The binder covers a stretch of the target made of a C-terminal helix, neighbouring strands and short loops, where aromatic and aliphatic side chains lie among polar and charged ones. The target is a thioredoxin family protein from an unclassified Paenibacillus, possibly one domain of it, and the binder is a 91-residue minibinder. Nothing here is measured: every structure and every effect on binding is a model's prediction.

Target sequence: MPQENEHFLHEINSVDEIEGFLKKHQFCLLYVSRPECTVCHAILPKLLIMLESYPQIYVGHINASRVEQVAERFLVFSVPTIMIFIDGKEYLRTDRFVRLEQLSEQVNSMYNFLFS

Starting binder sequence: MSEAERLVLEFARRMMEFIRRNGGRVIIMYRRAGDNKYRALLVSDRNNIMQLELDSKDLSDEELEKALLRALRLVEEYAEKRGVELEIIKR

Computed backbone of the complex, before any changes:
């Protein structure tokens, strides 16, 4: 999976870092992937383009092969998994069958509730 | 019927309909969204979302909040009777 260095994109390397990330930022999106996951590589760039419209969303990327504890801590048993947190609480979860137009509408509703 | 009572019933009705259609688990966030205005966001465990605004130029901020809290109490009773897990979060 290509490494991304865009504004608000963060590589997260442990469960403790996940917890810290969720406490530090009001609106978080976690993307859980594995290096061999072809679908994950296809979805991530499209997701990041969609999120350019939402500068107050902080995006965390988690390699489930390196952060194996993510499975138990967040009940993540397949990749990709997309999770949305507001104030450290999970509000939405989706998987490899995500429809990005639908996710965009859901994110927009949550974002406007918080920031408009 | 007073304006406050009308708002309570209308707001509660819309929230209860969302709960009826989406069952299981629902989270309601609400916050003040300006003078005489509240905003609520309802999210279900099936990723359905509804946003509502409650405003009135005829009610003070205090009266409007009381109406909102009364509506939320009706919604809590409704969710309990239907076995829907409901969490209400003030932001």
């Amino acid at each position: 999976m290509p490494q991304e260095n865009e504004h608000f994109l963060h590589e997260i390397n442990s469960v403790d870092e996940i917890e810290g990330f969720l406490k530090k930022h009001q609106f978080c999106l976690l993307y859980v992937s594995r290096p061999e996951c072809t679908v994950c590589h296809a979805i991530l760039p499209k997701l990041l383009i969609m999120l350019e419209s939402y500068p107050q969303i902080y995006v965390g990327h988690i390699n489930a092969s390196r952060v194996e504890q993510v499975a138990e801590r967040f009940l993540v048993f397949s990749v990709p998994t997309i999770m949305i947190f507001i104030d450290g609480k999970e509000y939405l979860r989706t998987d490899r069958f995500v429809r990005l137009e639908q996710l965009s509408e859901q994110v927009n509703s949550m974002y406007n509730f918080l920031f408009s | 019927m007073s304006e406050a009572e009308r708002l309570v019933l209308e707001f509660a009705r819309r929230m209860m309909e969302f709960i009826r259609r989406n069952g299981g688990r629902v989270i309601i966030m609400y916050r003040r969204a300006g003078d005489n205005k509240y905003r609520a966001l309802l999210v279900s465990d099936r990723n359905n979302i509804m946003q509502l605004e409650l405003d009135s130029k005829d009610l003070s901020d205090e009266e409007l909040e009381k109406a909102l809290l009364r509506a939320l109490r009706l919604v809590e009773e409704y969710a309990e009777k239907r076995g829907v897990e409901l969490e209400i979060i003030k932001r």

The binder lays its strands across target Y91 on a strand and M110 and F113 on the helix. Edits always refer to the binder, and each variant faces the incumbent, the best design so far.

With R to W at position 31, R to L at position 39 and L to Y at position 41, is the variant worse at binding than the incumbent?

Result: Yes, it is predicted to be far worse, and cannot be placed reliably on the target. All three original strand residues touch target F113, and the arginines hydrogen-bond to the target's C-terminal backbone. Losing these bonds or crowding position 41 could be responsible.

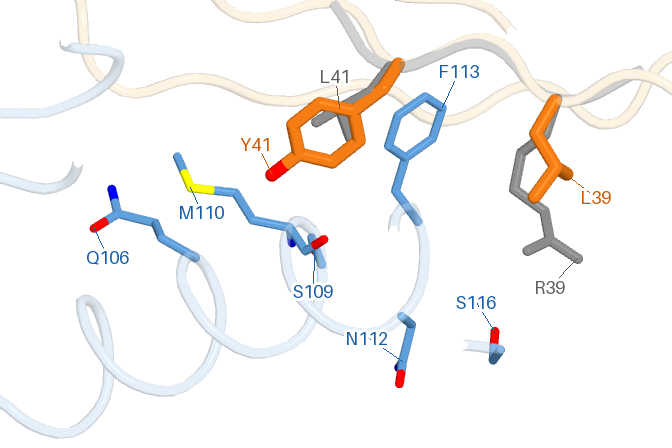
L to Y at position 41 and R to L at position 39, laid onto the earlier pose near target M110 and F113, with old side chains gray, new ones orange and target residues blue. Dashes in these pictures mark polar contacts in a single prediction; the text follows the consensus of the predictions, so the two can differ.

Does R to V at position 39 cost affinity for the target?

Result: Yes, predicted affinity falls. Valine still touches target F113, but cannot make arginine's hydrogen bonds to target N112 and S116. Greasy contact alone seems insufficient here.

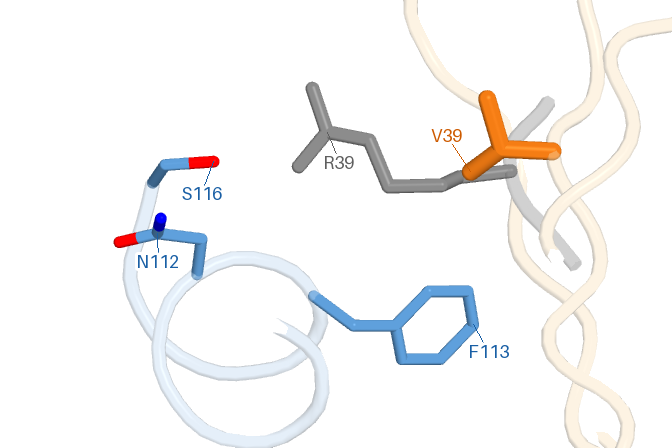
R to V at position 39, with target N112, F113 and S116.

Should N to Q at position 47 with I to V at position 49 be avoided?

Result: Yes, modelled binding drops. On the binder's third strand, Q47 keeps asparagine's contacts with target L92, R93 and Q106. The smaller V49 trades target M110 for L92, possibly loosening its hold on the helix, though the edits are not separated here.

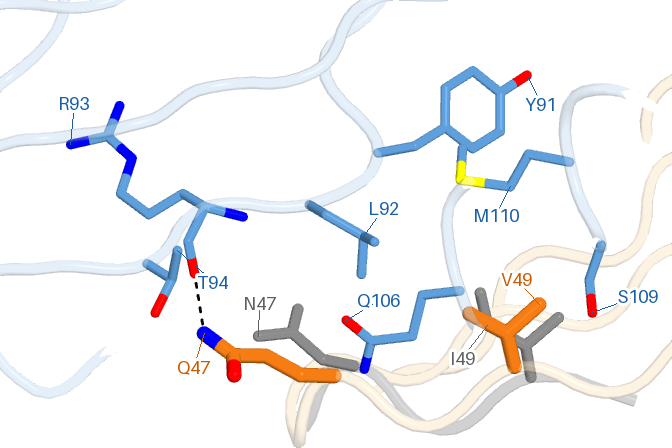
N to Q at position 47 and I to V at position 49, near target L92, R93, Q106 and M110.

With R to L at position 39, V to I at position 43 and E to N at position 87, does the variant bind less well?

Result: Yes, it is computed to be worse. L39, like valine, keeps only the contact with target F113, while I43 still rests on target Y91. Neutral N87 gives up the salt bridge to target K89, and binder I27 and I89 also lose that lysine. Either polar loss could matter.

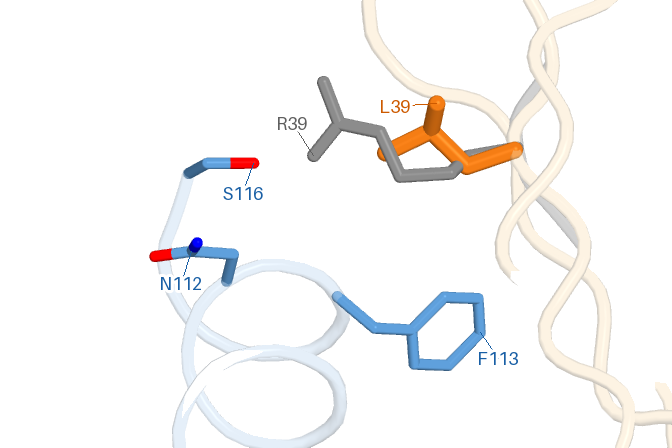
R to L at position 39, with target N112, F113 and S116.

Do M to I at position 29, Y to A at position 30 and E to Q at position 87 reduce affinity?

Result: Yes, the predicted loss is large, and no dependable pose emerges. In the incumbent, binder M29 lies against target I86, Y91 and F113. Branched isoleucine may fit there poorly, and glutamine cannot form the salt bridge. Binder Y30 only grazes F113, but might support the binder's fold.

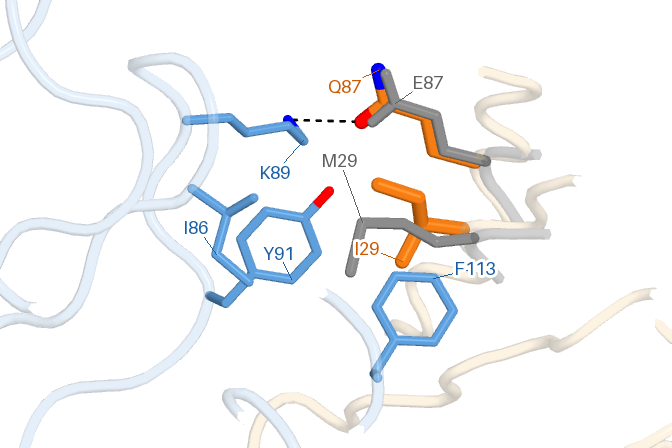
M to I at position 29 and E to Q at position 87, near target I86, K89, Y91 and F113.

Should N to Q at position 47, on its own, be avoided?

Result: In this background, yes: predicted binding drops. The longer amide keeps the contact with target L92 and the hydrogen bonds to R93 and Q106, so the contacts do not explain the decline.

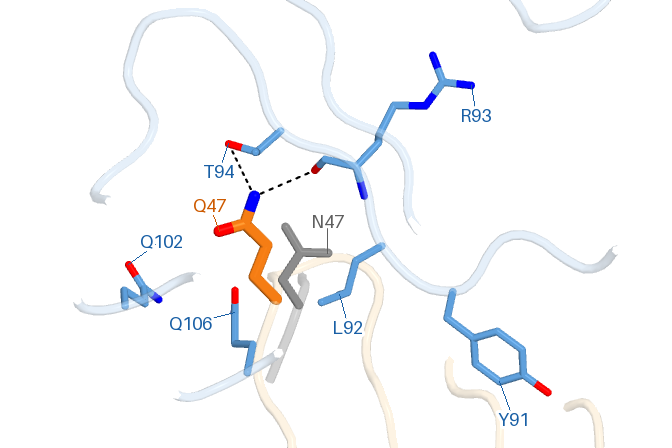
N to Q at position 47, with target L92, R93 and Q106.

Is the variant with G to A at position 34 a weaker binder than the incumbent?

Result: No, the predictions are comparable, and the incumbent stays. Neither residue at this first-strand position steadily touches the target, which probably explains why the added methyl matters little.

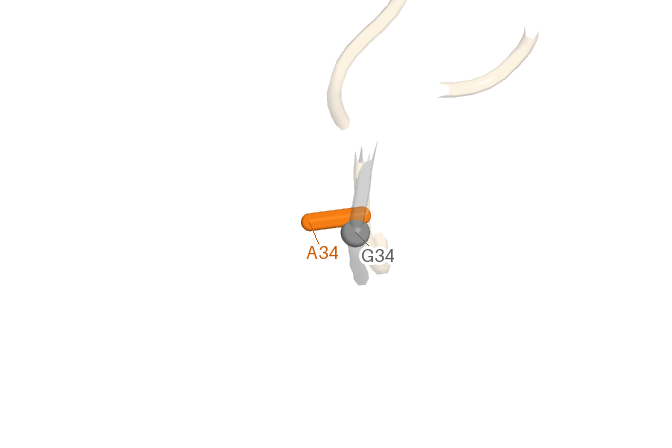
G to A at position 34, with no target residue close enough to draw.

With I to F at position 27, N to S at position 47 and R to H at position 91, does the variant lose affinity?

Result: Yes, modelled affinity is lost. F27 touches target K89 and Y91 as isoleucine does. Short S47 loses target L92 and R93, keeping only its backbone bond to Q106. In the binder's terminal loop, H91 replaces a salt bridge to target D87 with a hydrogen bond and exchanges Q26 and L114 for F113. No single edit can be blamed.

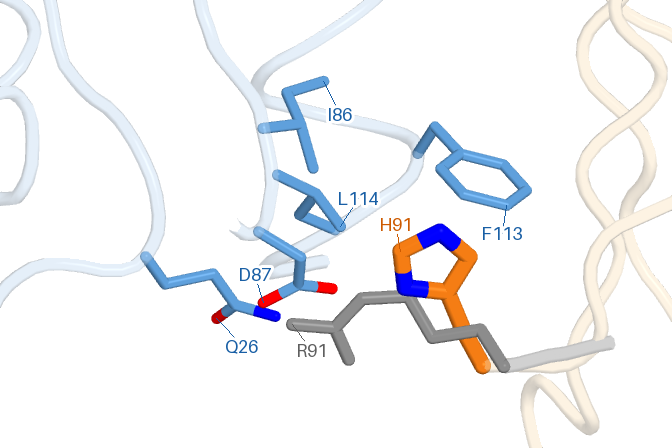
R to H at position 91, with target Q26, D87, F113 and L114.

Should Q to Y at position 51 be avoided?

Result: Not necessarily; it is predicted to be neutral, and is not adopted here. Glutamine on the third strand hydrogen-bonds to the backbone of target F113. Tyrosine instead lies against N112 and F113, and the broader packing may offset the lost bond.

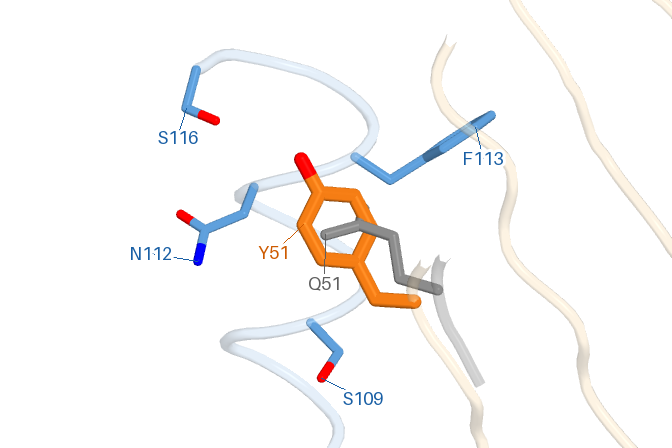
Q to Y at position 51, with target N112 and F113.

With only R to W at position 31, is binding worse than the incumbent's?

Result: Yes, the model makes it worse. Tryptophan touches target F113 and L114 but loses arginine's hydrogen bonds to the F113 and S116 backbone, and binder M29 loses F113. New hydrogen bonds from binder R39 and Q51 apparently do not compensate. Exposed carbonyls at a helix end generally suit a flexible, positive donor.

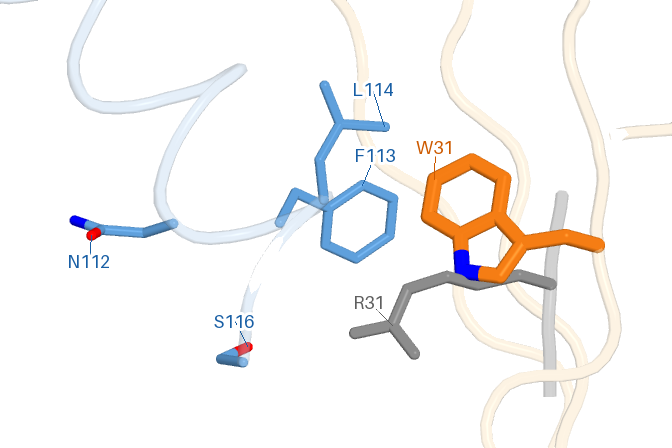
R to W at position 31, with target F113, L114 and S116.

Does R to I at position 91 sacrifice affinity?

Result: No, predicted affinity is preserved, and the incumbent remains. Isoleucine gives up target Q26, L114 and the D87 salt bridge, and settles against F113. Arginine's links at this edge appear replaceable.

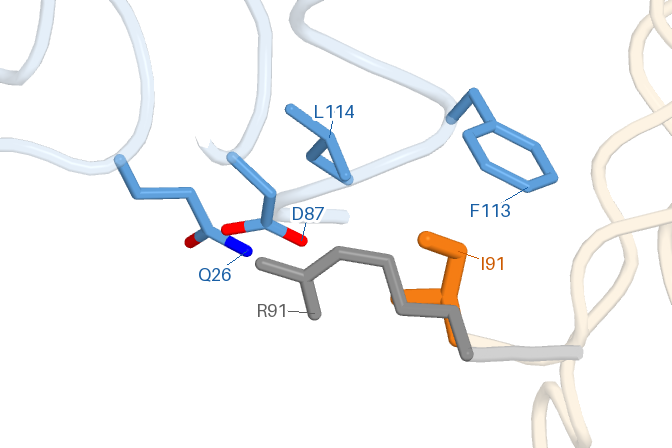
R to I at position 91, with target Q26, D87, F113 and L114.

Should the combination of R to A at position 39, Q to F at position 51 and R to L at position 91 be avoided?

Result: Yes, predicted binding drops sharply, leaving no trustworthy pose. All three side chains lose their ability to hydrogen-bond. Positions 51 and 91 tolerate similar single edits, so suspicion falls on position 39, though this variant does not isolate it.

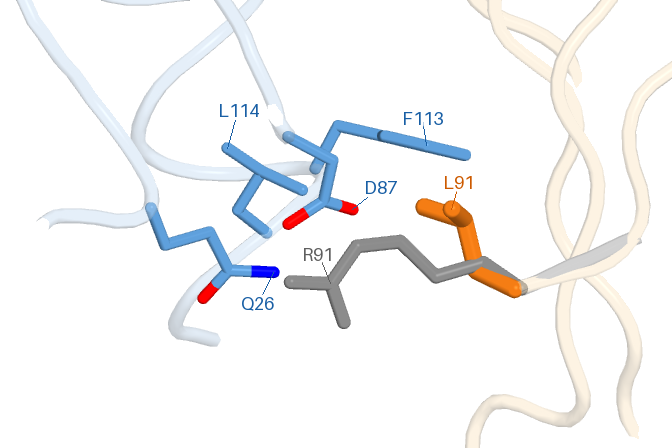
R to L at position 91, with target Q26, D87, F113 and L114.

With I to T at position 27, N to Q at position 47 and Q to Y at position 51, is the variant worse at binding?

Result: No, it is predicted to be better, and becomes the incumbent. T27 keeps target Y91 but releases K89, while Q47 adds packing against target R93. Y51 trades the F113 backbone bond for one to S116 and spreads over S109, N112 and F113. Binder R31 gains a bond to the target L114 backbone. Alone, Q47 is unfavourable and Y51 neutral, so the gain may come from T27 or from the combination.

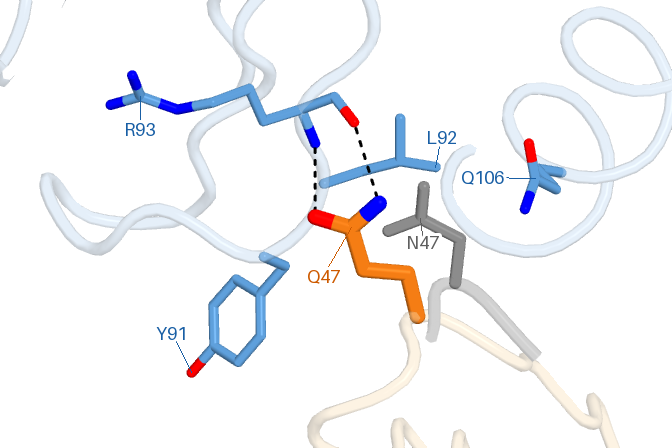
N to Q at position 47, with target Y91, L92, R93 and Q106.

Does M to L at position 29 lower affinity for the target?

Result: No, computed affinity rises, and the edit is carried forward. Leucine touches target Y91 and F113 just as methionine does, and binder R91 regains its hydrogen bond to target Q26. The less flexible leucine may sit better against the rings, although the contacts hardly distinguish the two.

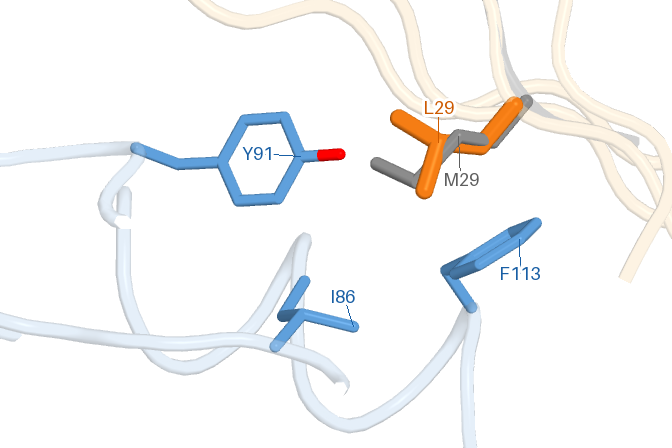
M to L at position 29, with target I86, Y91 and F113.

Should L to R at position 74 with R to I at position 91 be avoided?

Result: No, the pair boosts predicted binding, and both edits join the incumbent. Position 74, on the binder's second helix, has no lasting target contact before or after. I91 keeps target F113 and sheds Q26, D87 and L114. The contacts do not account for the gain, and neither edit is tested alone in this background.

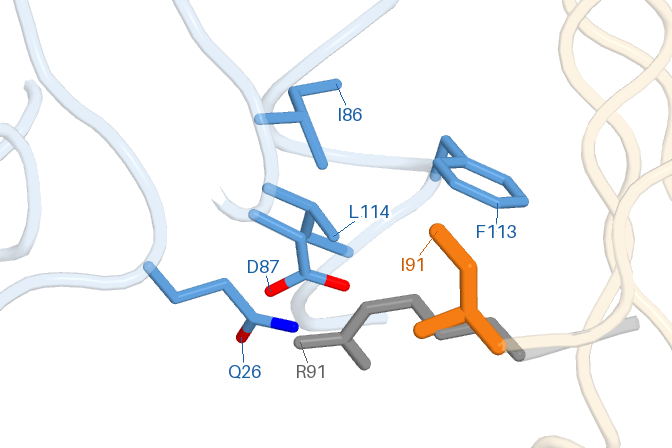
R to I at position 91, near target Q26, D87, F113 and L114.

Is the variant with T to D at position 27 worse at binding than the incumbent?

Result: No, they are comparable in the model, and threonine stays. Aspartate keeps target Y91 and adds a salt bridge to target K89. However, binder R25 now lies near that like-charged lysine, and binder R39 loses its bond to target S116, so the effects may cancel.

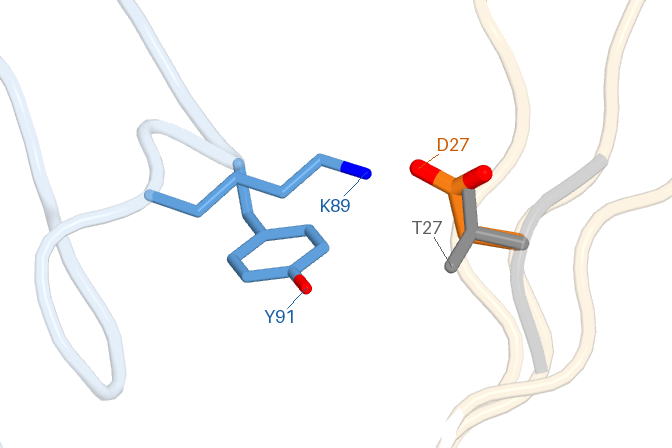
T to D at position 27, with target K89 and Y91.

With E to M at position 87 and I to L at position 89, does the variant lose affinity?

Result: Yes, predicted affinity falls steeply. On the binder's fourth strand, methionine merely brushes target K89, where glutamate forms a salt bridge. Position 89 makes only marginal contact either way, and binder Y51 loses its bond to target S116. The missing charge is a plausible cause, though it is not isolated.

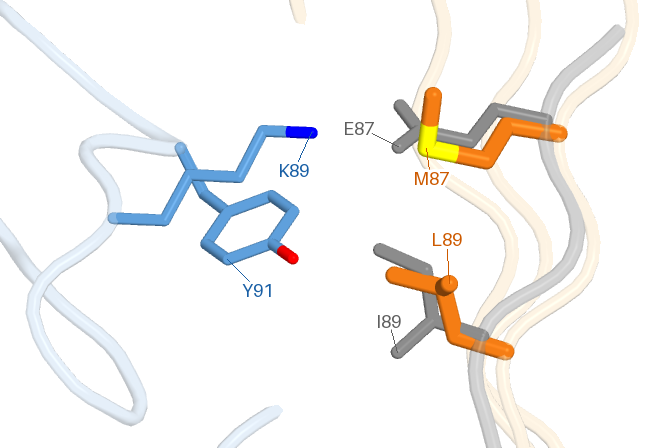
I to L at position 89 and E to M at position 87, with target K89 and Y91.

The best design overall carries T27, L29, Q47, Y51, R74 and I91. It is predicted to bind far better than the start, with a confidently modelled interface.

Final binder sequence: MSEAERLVLEFARRMMEFIRRNGGRVTILYRRAGDNKYRALLVSDRQNIMYLELDSKDLSDEELEKALLRALRRVEEYAEKRGVELEIIKI

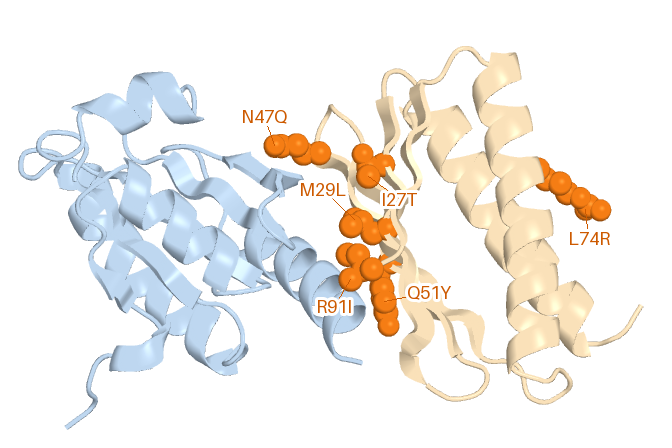
The final complex, with the target pale blue, the binder pale orange and side chains that differ from the start as orange spheres.

What does this target want from a binder? The predictions favor hydrophobic cover for target Y91, M110 and F113, supplied by binder L29, L41, V43 and I49. They favor arginines at binder positions 31 and 39, hydrogen-bonding to the target's C-terminal end, and a glutamate at position 87 facing target K89. Binder T27, Q47 and Y51 are favored as a set, while position 91 accepts isoleucine against target F113.

The predictions argue against hydrophobic replacements for R31 or R39. Removing the charge at binder position 87 also looks risky, since every variant that does so fares worse, though always alongside other edits.